A minibinder against an Amorphus N-acetyltransferase

The starting design is a 64-residue minibinder that lays its second helix and first strand against a RimJ/RimL family protein N-acetyltransferase from Amorphus. Structures here are computed rather than measured, and every verdict on binding is a prediction drawn from the modeled interface.

Target: MEPCVDAWCEPLPLLTSRLSLMAVSRSDAAVLAALGNDFEIAKYTARLPYPLTEQAVANWLGSHGPTKTALKICRRSDGGILGVVGISQIAEGRGELGYWVGRQHWGQGIATEAAQAILDFGFEHRGFEWVEAACRVTNPASRRVIEKCGFQPCGNGLMHSVAVGGTVPIERYGLDRKTWGSLKRWARA

Starting binder: MTYEEYKKRLRELGERGDRDAVAEALEALVQYLEENGMEEKANKIPYKQWKDENGKLRFEFKFD

A model of the two together, with the target as the first chain:
Amino acid sequence: MEPCVDAWCEPLPLLTSRLSLMAVSRSDAAVLAALGNDFEIAKYTARLPYPLTEQAVANWLGSHGPTKTALKICRRSDGGILGVVGISQIAEGRGELGYWVGRQHWGQGIATEAAQAILDFGFEHRGFEWVEAACRVTNPASRRVIEKCGFQPCGNGLMHSVAVGGTVPIERYGLDRKTWGSLKRWARA
Amino acid sequence: MTYEEYKKRLRELGERGDRDAVAEALEALVQYLEENGMEEKANKIPYKQWKDENGKLRFEFKFD
Repeated sequence: MEPCVDAWCEPLPLLTSRLSLMAVSRSDAAVLAALGNDFEIAKYTARLPYPLTEQAVANWLGSHGPTKTALKICRRSDGGILGVVGISQIAEGRGELGYWVGRQHWGQGIATEAAQAILDFGFEHRGFEWVEAACRVTNPASRRVIEKCGFQPCGNGLMHSVAVGGTVPIERYGLDRKTWGSLKRWARA
Repeated sequence: MTYEEYKKRLRELGERGDRDAVAEALEALVQYLEENGMEEKANKIPYKQWKDENGKLRFEFKFD
């Protein structure tokens, strides 16, 4: 069972200075389950259940199709799996960014670095004109990641969280292709 | 706390411009509404935030 589809395989792995973003395989399920089985992670996501079991990870892998992109975040120096980053098509030309990082790896800029790489993939290889992101109102770390990636606030909303078992308020953000392109050109200078 | 007390608290915290306190109070209000079977009101908590000309964080809440 290969999770890789045509668009996913072509530019992979996505490389950054410290990270390699790679397709998730069945053999990763145990490591991802152990890494993500943490309520402090799950409570800030919509879909990550708590507890996070190998079966839940396997089910998530089986749900991937051409509109959903989820990559494991690997440290280049030793191959360690640090988390997951993804971008999914939510409408024609529109993507949604999501990520989580294992708690022992927080505070090192990993989420920002991974998010920037998958945004490049989304705009360059998936043809998105707009990408959305959101975070719980009580999650300033995720807000900083989103802001560092150049997103602009575009309203408020609610998110149902599987792990919380209820609805939580969120801040919504957007990033258009022109802004992304400008930020990328500035960073190259 | 009652729904009216939550609304009053949010307005007070918003006047102080304390983003983190407003966020905590919003989560508490949403939880309260769901626990009391008032999910329709939870779906209708739009608010705006912006920085005014002096850089102070401002909030406007619409509870209905």

Along the binder's helix, Arg19 lies against target Arg143 despite their like charges, and Ala23 rests on target Val137 and Thr138. Binder Glu27 forms a salt bridge with target Arg136 and a hydrogen bond to Thr138. Binder Val30 meets target Leu158, Thr167 and Pro169, while binder Glu34 hydrogen-bonds to Thr167. From the strand, binder Tyr47 hydrogen-bonds to target Asn156. Each step edits the incumbent, the best binder so far, and is judged against it.

Does changing lysine 48 to alanine affect binding? It doesn't appear to: predicted binding is about the same. Neither residue at this strand position keeps in contact with the target, so the lysine seems dispensable. The starting design remains the incumbent.

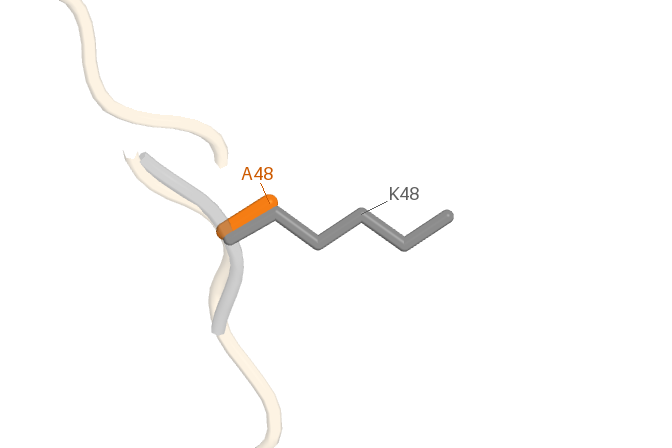
Lysine 48 to alanine, with the old side chain gray and the new one orange; target residues, blue in these close-ups, are too distant to appear here. These views use one predicted model apiece and draw its polar contacts as dashes; some don't hold up in repeat predictions, and the text doesn't count them.

Would isoleucine 45 to leucine disrupt binding? No, it is predicted to enhance it. In this loop, isoleucine makes no lasting contact, while leucine just brushes target Asn156. So faint a touch explains little, though moving the side chain's branch away from the backbone may help the loop settle. The edit is kept.

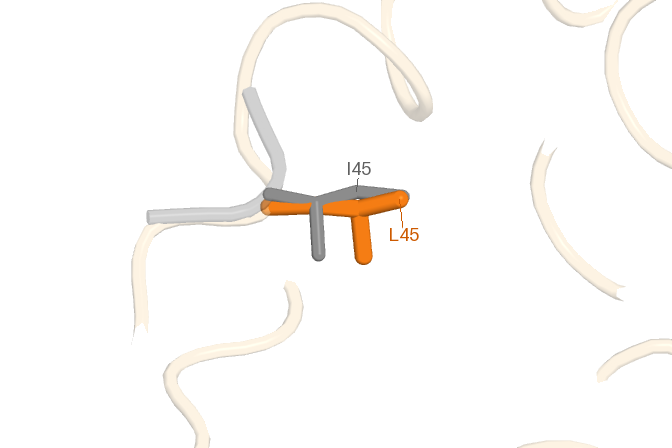
Isoleucine 45 to leucine, with no target residue near enough to draw.

Is a colleague right to think that proline 46 to alanine binds more poorly than the incumbent? No, it is modeled to bind more strongly. Both loop residues only graze target Asn156, but binder Leu45 gains a backbone hydrogen bond to it. Removing proline's ring may let the neighboring backbone adjust. Alanine carries forward.

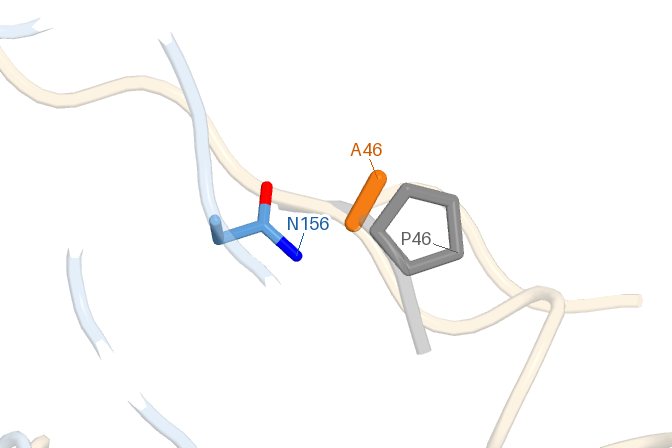
Proline 46 to alanine, beside target Asn156.

True or false: with glutamate 34 to glutamine, alanine 42 to glutamate and alanine 46 to proline, the binder no longer binds as well? False; it is predicted to bind better. On the helix, Gln34 keeps a hydrogen bond to the backbone of target Thr167, while loop positions 42 and 46 lose their faint contacts. Binder Asn43 now pairs backbone to backbone with target Leu158, binder Lys44 meets target Asn156, and binder Leu45 packs against Leu158, although binder Tyr47 loses a hydrogen bond to target Glu171. The closer loop may explain the gain, but no single edit can be credited. All three are kept, restoring Pro46.

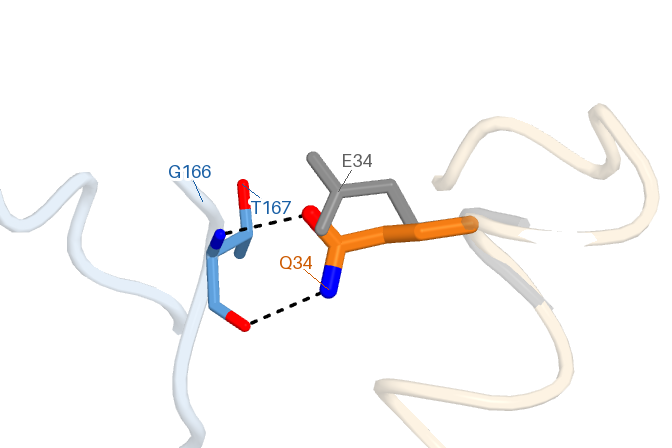
Glutamate 34 to glutamine, with target Gly166 and Thr167.

Is leucine 45 to valine expected to raise or lower affinity? It is expected to lower it sharply. Valine keeps neither the backbone hydrogen bond to target Asn156 nor the packing against Leu158, and binder Asn43 and Lys44 lose their contacts too. The loop seems to depend on leucine's reach and shape, so leucine stays.

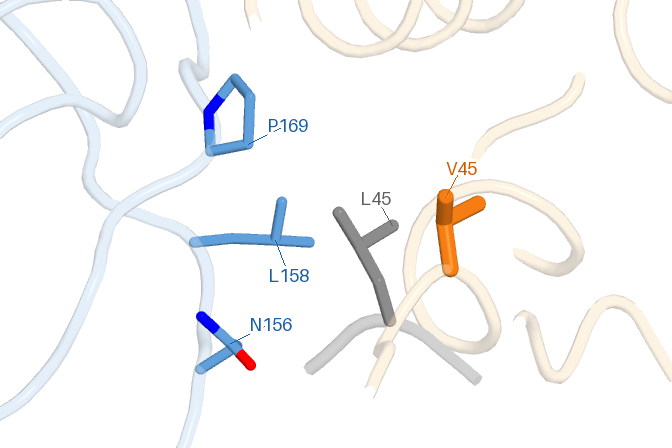
Leucine 45 to valine, with target Asn156, Leu158 and Pro169.

Is the variant with alanine 23 to arginine, tyrosine 47 to leucine and glutamine 49 to isoleucine a stronger binder? No, it is predicted to be far weaker, and its placement is uncertain. Arginine may crowd target Val137 and Thr138, where alanine fits. The strand also gives up the tyrosine ring lying on target Asn156 and a glutamine that skims Glu171. These effects cannot be separated, and none of the edits is kept.

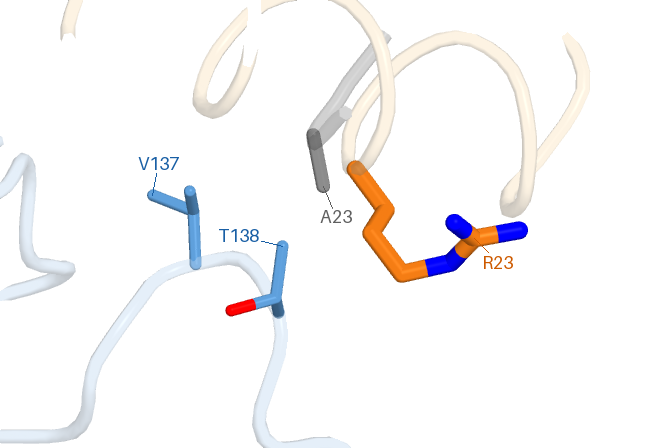
Alanine 23 to arginine, laid onto the earlier design's pose, with target Val137 and Thr138.

Does aspartate 20 to glutamate affect binding? It seems to: predicted binding improves. Neither side chain contacts the target steadily, but binder Glu27 gains packing against target Arg136. Glutamate generally suits a helix better than aspartate, so the benefit may be indirect. This variant becomes the incumbent.

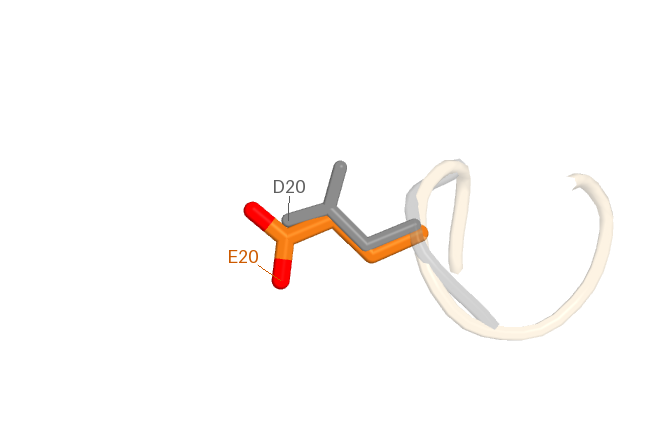
Aspartate 20 to glutamate, with no target residue within drawing range.

Would glutamine 34 to histidine disrupt binding? Yes, severely, in the model. Glutamine lies against target Gly166 and hydrogen-bonds to Thr167, including its backbone, while histidine holds none of these contacts. Binder Glu27, Asn43 and Lys44 also lose contacts. A rigid ring probably cannot place its polar atoms as the flexible chain does. Glutamine stays.

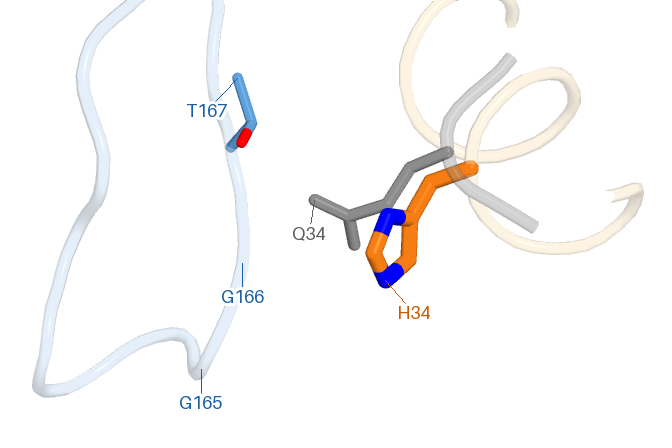
Glutamine 34 to histidine, with target Gly165, Gly166 and Thr167.

Is a colleague right to think that arginine 19 to histidine binds more poorly? Yes, it is predicted to bind much more poorly. In the incumbent, this helix arginine forms a salt bridge with target Glu171. Histidine still touches target Arg143, but offers Glu171 only a hydrogen bond, and the binder's loop loses its backbone pairing while gaining some packing. The salt bridge seems worth the nearby like charge, and arginine stays.

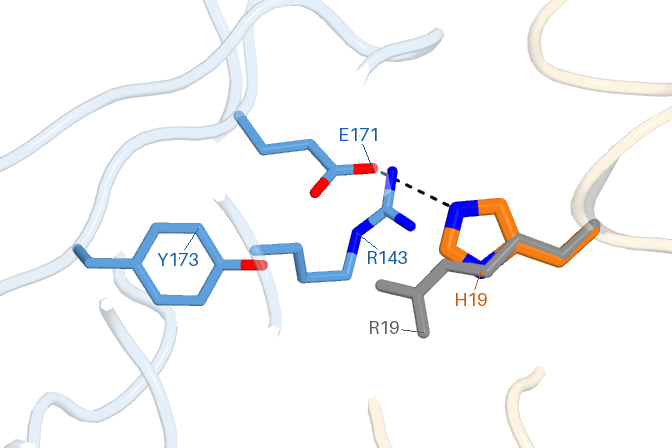
Arginine 19 to histidine, with target Arg143, Glu171 and Tyr173.

True or false: with arginine 19 to phenylalanine, the binder no longer binds as well? True, its predicted binding is far weaker. The ring lies against target Arg143 but cannot bridge to Glu171. Binder Asn43 and Lys44 again lose their contacts, and new ones, including a salt bridge from binder Lys51 to target Glu147, do not compensate. The edit is dropped.

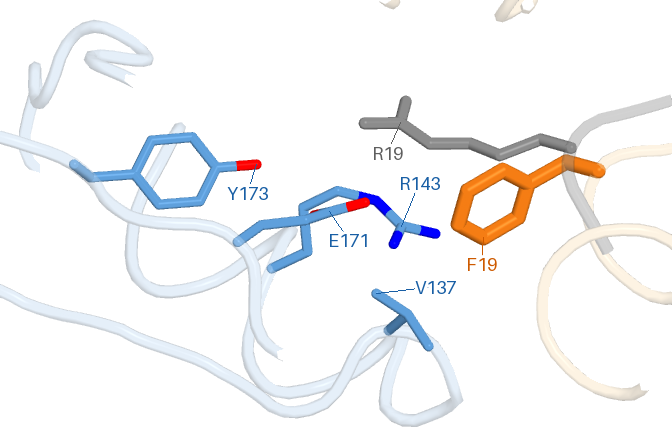
Arginine 19 to phenylalanine, with target Val137, Arg143, Glu171 and Tyr173.

Is leucine 45 to isoleucine expected to raise or lower affinity? It is expected to lower it greatly. Restoring the original residue loses the contacts with target Asn156 and Leu158, along with binder Asn43's backbone pairing and a hydrogen bond from binder Gln34. These isomers are equal in size, so shape appears to matter. Leucine remains.

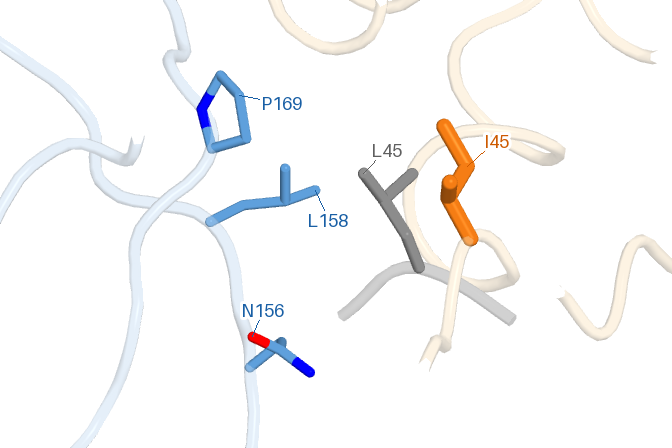
Leucine 45 to isoleucine, with target Asn156, Leu158 and Pro169.

Is the variant with arginine 19 to methionine, glutamate 24 to aspartate and glutamate 27 to phenylalanine a stronger binder? No, it is computed to be much weaker, with no reliable pose. Binder Glu24 only brushes target Thr138, but the other two helix edits remove the charges that pair with target Glu171 and Arg136. That loss is a plausible cause, though no edit is isolated. The incumbent stands.

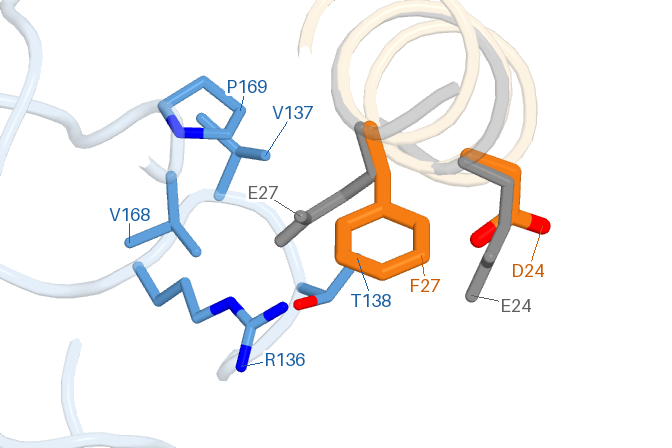
Glutamate 27 to phenylalanine and glutamate 24 to aspartate, laid onto the earlier design's pose, with target Arg136, Val137, Thr138, Val168 and Pro169.

Does leucine 45 to histidine affect binding? It seems to: predicted binding weakens greatly. Histidine lies against target Asn156 and Gly157 instead of Leu158, and binder positions 43, 45 and 47 all lose backbone hydrogen bonds. The flat, polar ring appears to shift the loop out of alignment. Leucine is retained.

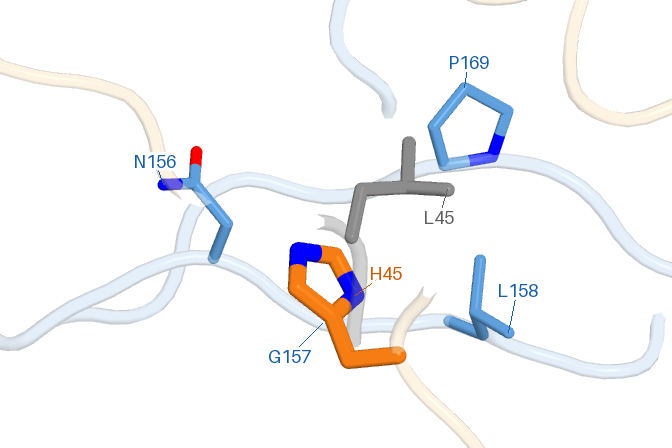
Leucine 45 to histidine, with target Asn156, Gly157, Leu158 and Pro169.

Would alanine 23 to phenylalanine, lysine 44 to valine and tyrosine 47 to glycine together disrupt binding? Yes, predicted binding falls steeply, and the pose is doubtful. Phenylalanine may be too bulky beside target Val137 and Thr138, while the other edits replace two side chains that rest on target Asn156. Any of them could be responsible, and all are dropped.

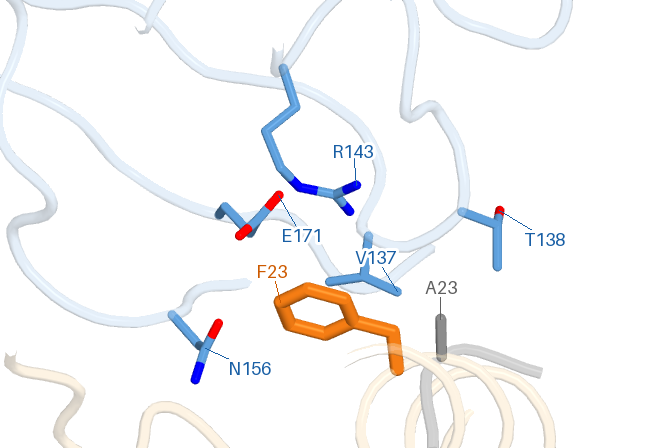
Alanine 23 to phenylalanine, with target Val137, Thr138, Arg143, Asn156 and Glu171.

Is a colleague right to think that asparagine 43 to leucine binds more poorly? Yes, it is modeled as far weaker. Leucine packs against target Thr167 but gives up the backbone pairing with Leu158, and binder Val30 and Gln34 lose contacts with Thr167. The hydrophobic side chain may draw the loop into a less favorable position. Asparagine stays.

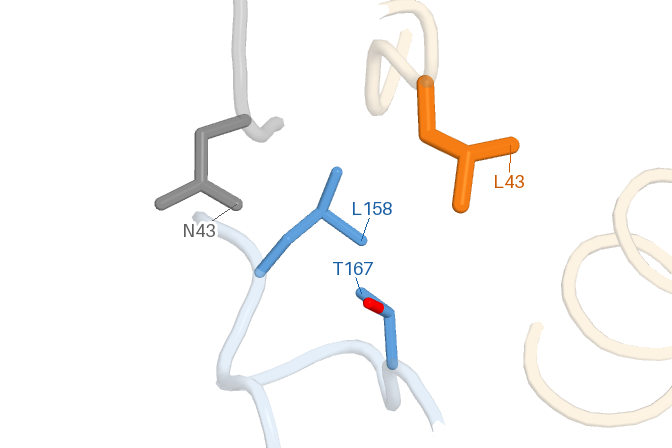
Asparagine 43 to leucine, with the old binder laid onto the new pose, beside target Leu158 and Thr167.

The best design overall carries aspartate 20 to glutamate, glutamate 34 to glutamine, alanine 42 to glutamate and isoleucine 45 to leucine. It is predicted to bind far better than the start, with a confidently modeled interface.

Final binder: MTYEEYKKRLRELGERGDREAVAEALEALVQYLQENGMEEKENKLPYKQWKDENGKLRFEFKFD

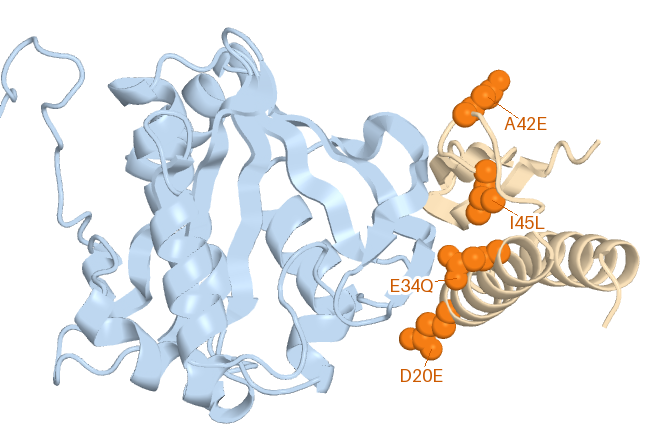
The final complex, with the target pale blue, the binder pale orange and side chains that differ from the start as orange spheres.

On the binder's helix, the predictions favor a long, positive Arg19 for target Glu171, an acidic Glu27 for target Arg136 and Thr138, and a flexible, polar Gln34 for target Thr167. Glutamate is preferred to aspartate at 20. Binder Ala23, Leu26 and Val30 supply nonpolar packing across target Val137, Leu158 and Pro169.

In the loop and strand, they favor Asn43 and Leu45, whose backbones bond to target Leu158 and Asn156, with binder Lys44 and Tyr47 also resting on Asn156. They argue against rings at 19 or 34, leucine at 43, and valine, isoleucine or histidine at 45. Bulk at 23 and loss of Glu27 or Tyr47 also look risky, though these were tried only alongside other edits.